Mutations in a helical minibinder against a Chitinophaga DUF4625 protein

The binder covered a long surface on the target, a DUF4625 domain-containing protein from Chitinophaga. This surface ran from a leucine-rich N-terminal helix, across a short stretch where hydrophobic and charged side chains mingle, to a patch of strands and loops. The 93-residue binder lay against it with two helices.

Target sequence: MKKILLLCVLALAAFSSCKKDDLFDKFVPEVLFYENDRVENADFVSTTLSGGDSEWTVKARVSAPMKLKEIKLYSNDALLETYTDFQLAPNVYNLNYALSGISRQTIVRVDAVDADNKRTSRTFTINVTP

Starting binder sequence: SEMIEDIIEILEVLIIVVLIQMQMLKAQIKQLKKNFKQMLKQLKQAGASEKELRQMARNLRELYREMMRKKMRKLRSLIRDYRRAKRIEKALQ

The two are predicted to dock like this:
Amino acid sequence: MKKILLLCVLALAAFSSCKKDDLFDKFVPEVLFYENDRVENADFVSTTLSGGDSEWTVKARVSAPMKLKEIKLYSNDALLETYTDFQLAPNVYNLNYALSGISRQTIVRVDAVDADNKRTSRTFTINVTP
Amino acid sequence: SEMIEDIIEILEVLIIVVLIQMQMLKAQIKQLKKNFKQMLKQLKQAGASEKELRQMARNLRELYREMMRKKMRKLRSLIRDYRRAKRIEKALQ
Repeated sequence: MKKILLLCVLALAAFSSCKKDDLFDKFVPEVLFYENDRVENADFVSTTLSGGDSEWTVKARVSAPMKLKEIKLYSNDALLETYTDFQLAPNVYNLNYALSGISRQTIVRVDAVDADNKRTSRTFTINVTP
Repeated sequence: SEMIEDIIEILEVLIIVVLIQMQMLKAQIKQLKKNFKQMLKQLKQAGASEKELRQMARNLRELYREMMRKKMRKLRSLIRDYRRAKRIEKALQ
């Protein structure tokens, strides 16, 4: 009977297979854009500036069940801001960034990374009417 | 007879492995519930609706219940096989 050796090997395999990835892999960061103080739904992904308006305040709720590690904000692929301090509210960040000088279509991208290095990228499109 | 004894021993080990995996999953669920409670509080402060919060809580419960059900099904299958092997052992004596 090789019971002790078999138990040791299978116990080690059991511990290796019980890491958090089975349950936690289902929970990625989420980015939801909103206009006012209401969070509507995921379909708010664009706006249109008219009448000479050149400003837009980007508002996004960024959340991660596994806690936030990093948020990067881009405008037309140019990095605007990196956020890394979430100690007071580790799971939800209210991004609020005023863009000015908007004269052409502007694609805002929010890249969120959680503590397990899961990533989500969402975009918001600002169209400009002549 | 020595073969069936080895099979029974393997099944006993596999049952113990699944039980250990279930205890570890329960600990992961407890920690996830704690993290999720903190996130839901922060989402409510950020203006999330009660409908959204309830749906997220339901999705979490459904997910970990399914994972535990999967482990329970595996355990039941192993116990069934163990009982069958024990009957065969008795018939060979």

All structures and effects on binding described here came from computation, not from experiment. Each mutation was made in the binder and judged against the reference, meaning the best design up to that point.

Trial 1. I29Y was predicted to be very helpful and became the reference. In helix 1, the isoleucine had only grazed target L23, whereas the tyrosine rested against it. Binder L25 also reached L23, and binder Q28 gained a hydrogen bond to target D22, while binder M67 lost its contact with D22. The broad ring probably helped enclose the target leucine and settle the neighboring side chains.

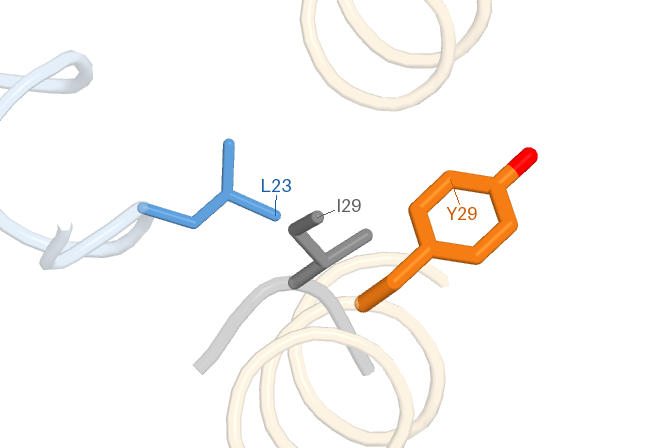
I29Y beside target L23, with the old side chain in gray, the new one in orange and the target residue in blue. Dashes in these pictures mark polar contacts in a single prediction; some don't hold up in repeat predictions, and the text doesn't count them.

Trial 2. Q42E was computed to be neutral and was not kept. Like glutamine, glutamate at this helix 1 position lay against target A89, N91 and V92 and hydrogen bonded to the backbone of the latter two. A further hydrogen bond to the N91 side chain disappeared, apparently at little cost.

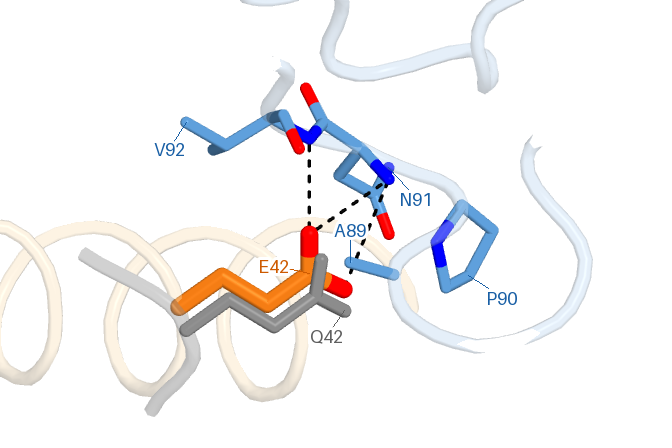
Q42E with target A89, P90, N91 and V92.

Trial 3. With M24G, the design was about as likely to bind, by the model, and the reference stood. Removing this helix 1 side chain ended its contact with target C18, and binder Q28 no longer packed against target D22. Neither contact seemed to contribute much.

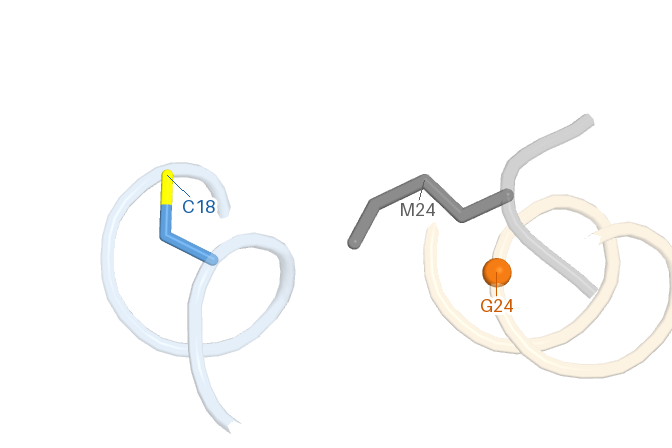
M24G next to target C18.

Trial 4. V13L was predicted to be harmless but brought no gain, so valine stayed. The valine had touched L6 and L10 on the target's N-terminal helix, while leucine found no lasting partner. This suggested that the early part of binder helix 1 carried little of the interface.

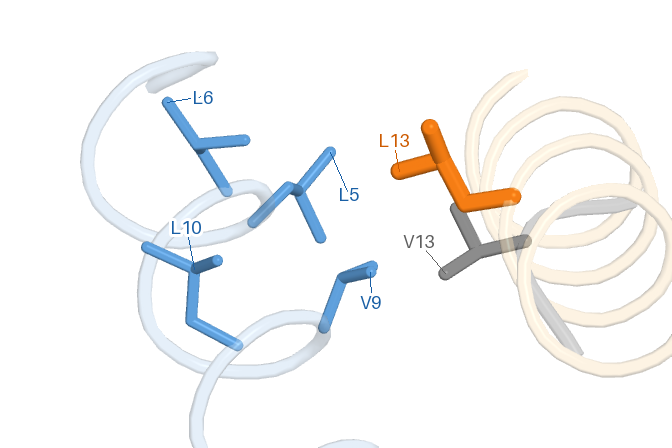
V13L with target L5, L6, V9 and L10.

Trial 5. L32V was computed to be unfavorable and was dropped. From helix 1, both side chains met the hydrophobic cluster of target L23, F24 and F27, but with valine present, binder Y64 lost its contact with L23. Valine is shorter and less suited to a helix, so it may have filled the same site less snugly.

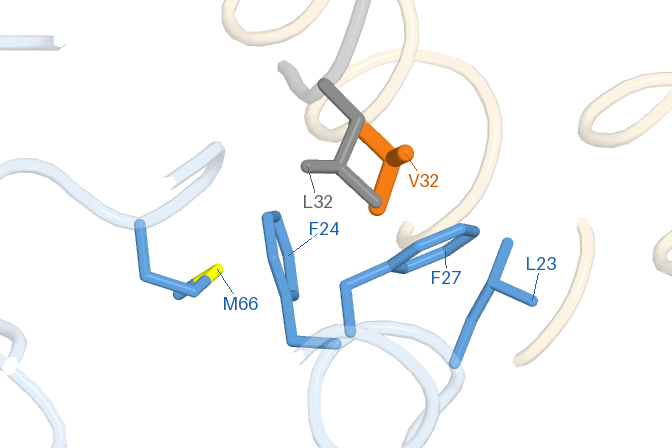
L32V among target L23, F24, F27 and M66.

Trial 6. I10L left the design no more or less likely to bind, by the model, and was not adopted. The isoleucine, early in helix 1, only brushed target L6, and leucine made no stable contact, so there was apparently little to lose.

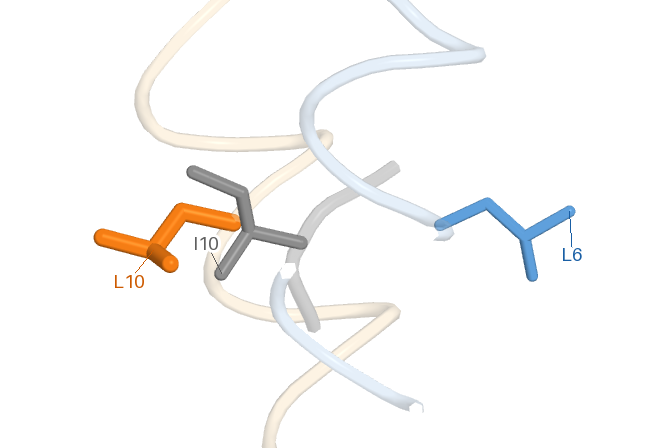
I10L near target L6.

Trial 7. The computed effect of E9H was neutral, and the reference was unchanged. Glutamate in helix 1 had leaned on target L6, whereas histidine held no consistent contact. Neither that packing nor the negative charge appeared important here.

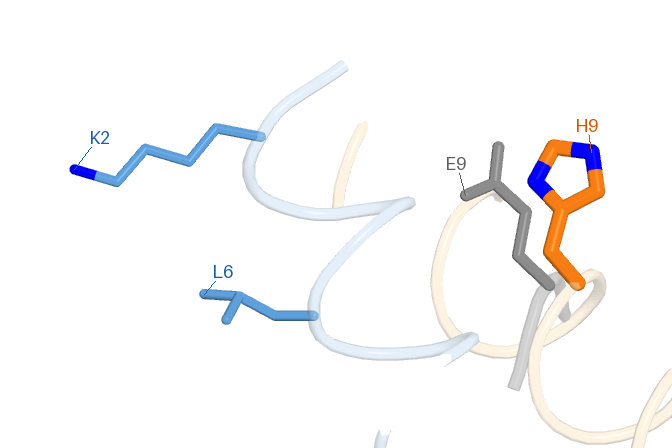
E9H with target K2 and L6.

Trial 8. L43W was predicted to be harmful and was rejected. Tryptophan on helix 1 kept the leucine's partners, R61 and V92 in the target's strands. Elsewhere, binder L60 gained a contact with target L23, and binder M67 lost one with target K26. The bulky indole thus reached nothing new and may have shifted how helix 2 sat.

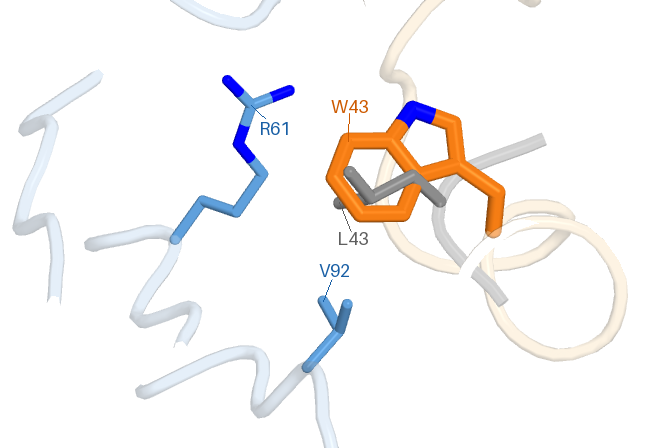
L43W against target R61 and V92.

Trial 9. I10W was computed to be neither favorable nor unfavorable, and isoleucine remained. The glancing contact with target L6 gave way to no persistent contact at all. As with leucine here, the hydrophobic side chain seemed to have no pocket to fill.

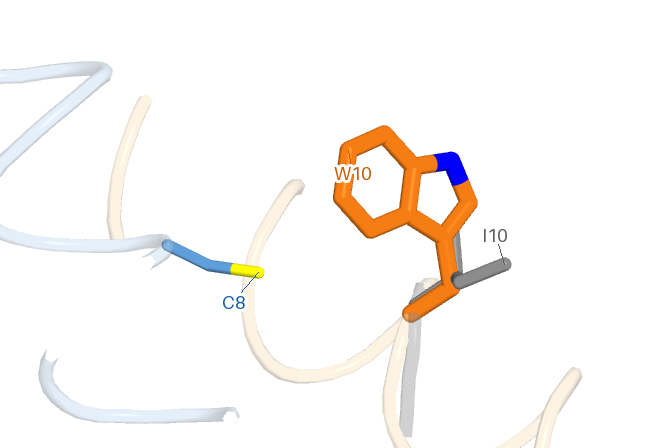
I10W with target C8, the old binder superimposed on the new pose.

Trial 10. V17I was predicted to be harmless, though not helpful, and was set aside. Valine in helix 1 had rested on target L10. Isoleucine did not maintain that contact despite its extra carbon, which suggested the contact was dispensable.

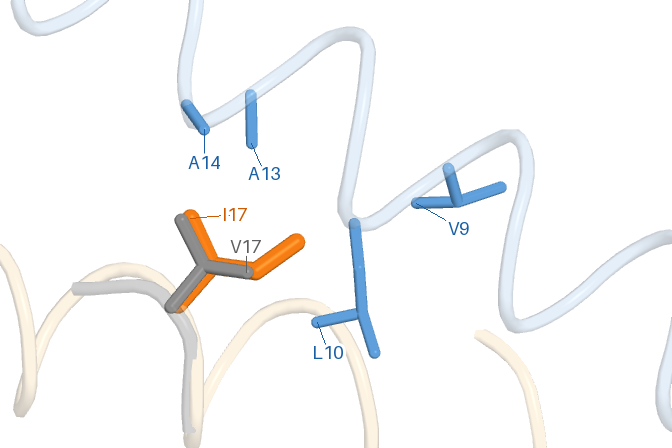
V17I with target V9, L10, A13 and A14.

Trial 11. By the model, V17L was about as likely to bind as the reference, which stayed in place. Leucine preserved the valine's contact with target L10. Keeping or losing this contact therefore made no evident difference among the three side chains.

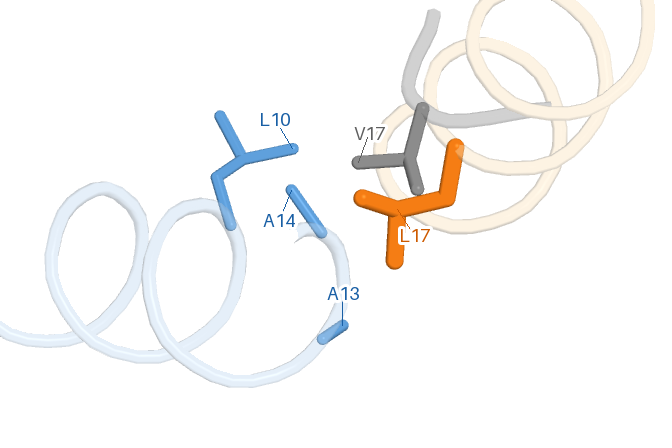
V17L with target L10, A13 and A14.

Trial 12. F36L made the design less likely to bind, by the model, and was discarded. The phenylalanine in helix 1 had spanned target F27 and P65, but leucine reached only P65. Binder M67 also lost touch with target K26. The aromatic ring probably supplied the length and flat surface needed to join these two loop residues.

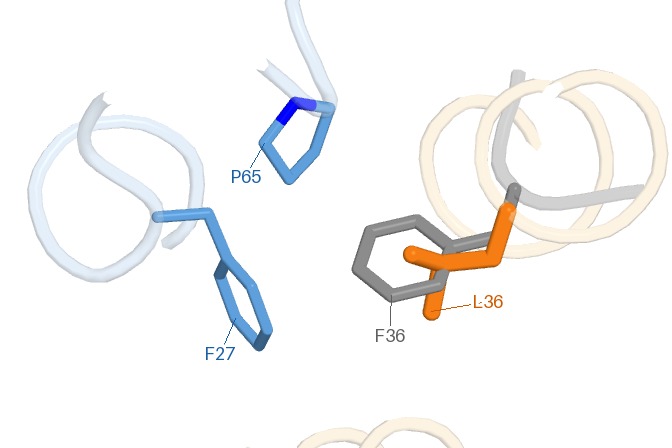
F36L with target F27 and P65.

Trial 13. N35L was computed to be neutral and was not carried forward. The helix 1 asparagine had hydrogen bonded to the backbone of target P65, and leucine instead lay against the adjacent M66. The hydrophobic contact may have roughly repaid the lost polar one.

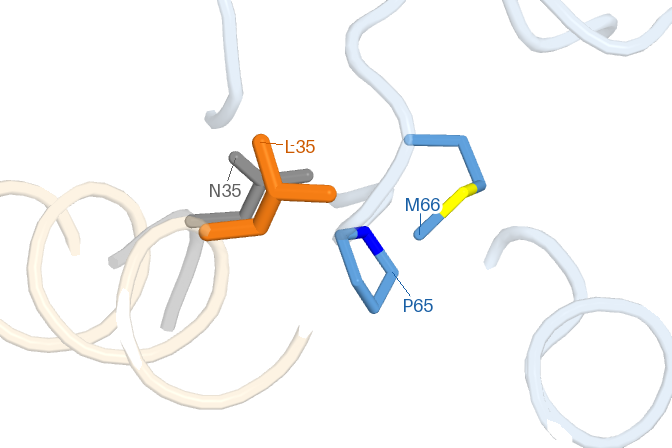
N35L beside target P65 and M66.

Trial 14. Y29L was predicted to be harmful, so tyrosine was retained. Leucine still touched target L23, but binder L25 no longer did. With both isoleucine and leucine ranking below tyrosine, the likely requirement was a larger side chain that supported packing around L23 as well as touching it.

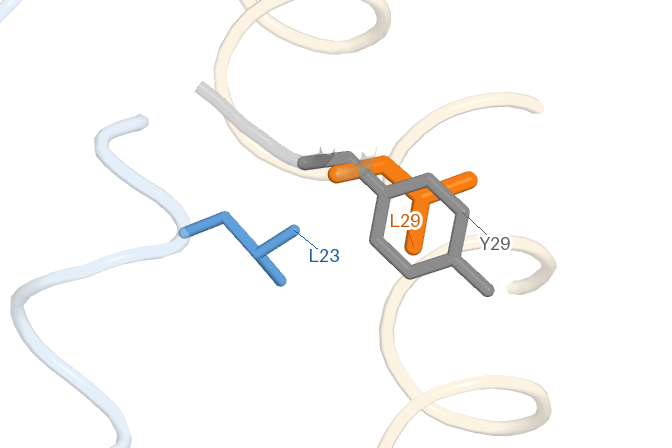
Y29L beside target L23.

Trial 15. L63T was computed to be favorable and joined I29Y in the new reference. In helix 2, threonine kept the leucine's contacts with target K26 and F27 but gave up L23. Far away, binder E9 formed a salt bridge with target K3. A smaller, polar side chain may suit the spot beside the target's charged K26, although the local contacts did not clearly explain the gain.

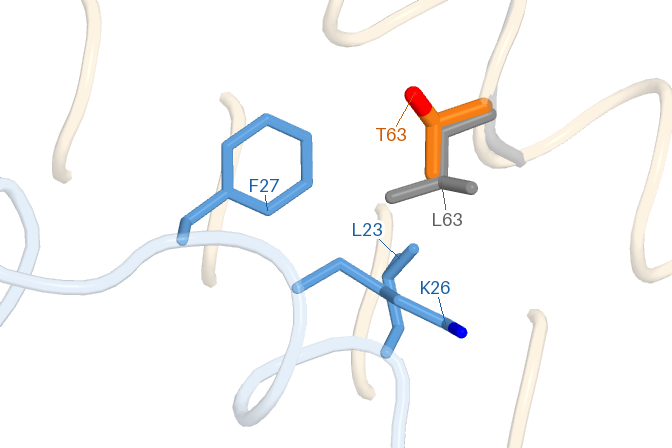
L63T with target L23, K26 and F27.

Trial 16. Y64F was predicted to be harmless, without displacing the reference. Either ring on helix 2 sat against target L23, so the hydroxyl appeared unnecessary. The distant contact between binder I10 and target L6 was lost with no evident penalty.

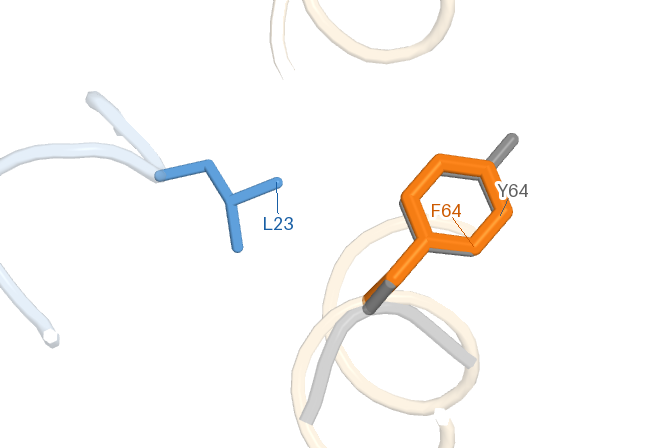
Y64F against target L23.

Trial 17. M56K came out neutral in the computation and was not kept. The helix 2 methionine had scarcely reached target E30. Lysine formed a salt bridge with it but also came close to the positive target R61, so attraction and repulsion may have cancelled. Binder I20 also gained a contact with target F15, while binder I10 lost target L6.

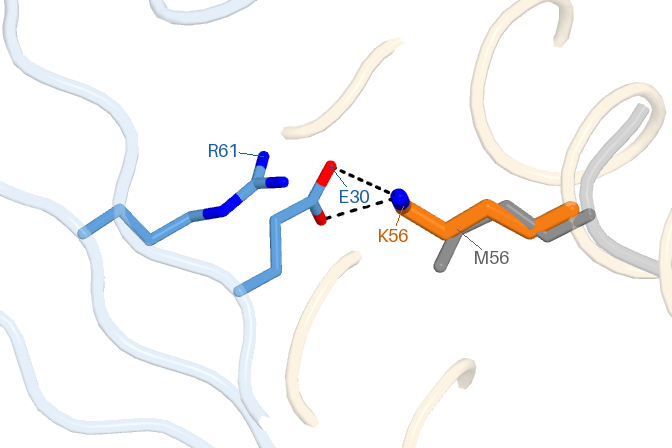
M56K with target E30 and R61.

Trial 18. M39R left the design far less likely to bind, by the model, and was rejected. The helix 1 methionine had nestled against target A64, P65 and N91. Arginine kept the last two, lost A64, and added a salt bridge to target E30 and a hydrogen bond to target S63. These new bonds probably could not repay the cost of stripping water from a charged group and fitting it into a site suited to methionine.

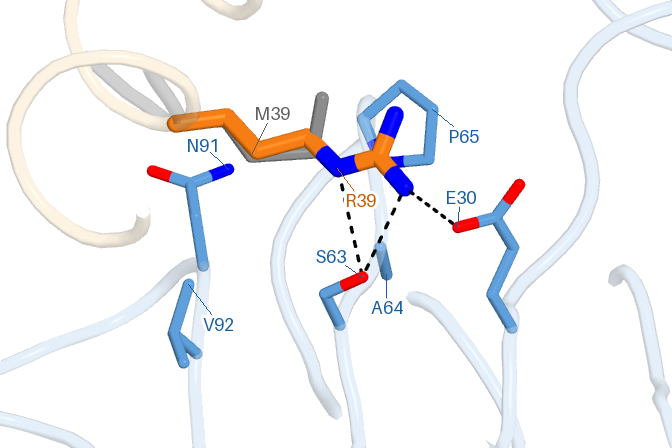
M39R among target E30, S63, A64, P65, N91 and V92.

The best design overall was the reference from trial 15, carrying I29Y and L63T. By the model, it was far more likely to bind than the start, and its interface was predicted with confidence.

Final binder sequence: SEMIEDIIEILEVLIIVVLIQMQMLKAQYKQLKKNFKQMLKQLKQAGASEKELRQMARNLRETYREMMRKKMRKLRSLIRDYRRAKRIEKALQ

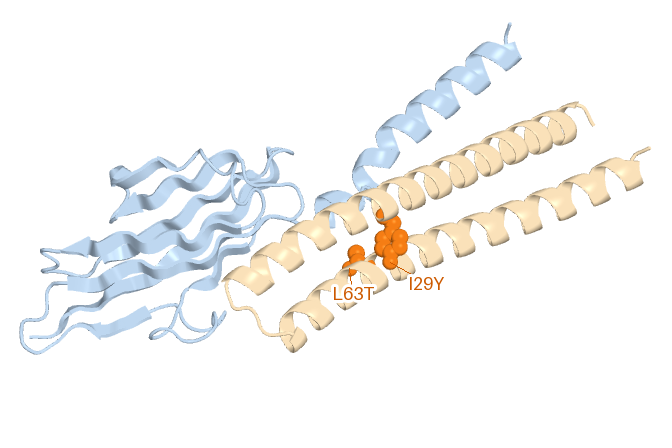
The whole final complex, with the target in pale blue, the binder in pale orange and the side chains from I29Y and L63T as orange spheres.

The predictions favored a binder anchored on target L23, F24 and F27 and on the neighboring surface around P65 and V92. Binder helix 1 carried this interface, doing best with tyrosine at 29, leucine at 32, phenylalanine at 36, an uncharged, flexible methionine at 39 and a moderately sized leucine at 43. On helix 2, a small polar threonine was preferred to leucine at 63, and either tyrosine or phenylalanine served at 64.

Binder positions 9, 10, 13, 17 and 24, facing the target's N-terminal helix, were indifferent to the mutations tried, as were 35, 42 and 56. The predictions argued against shrinking the side chains at 29, 32 or 36, against tryptophan's bulk at 43, and most strongly against arginine at 39, even though it offered a salt bridge.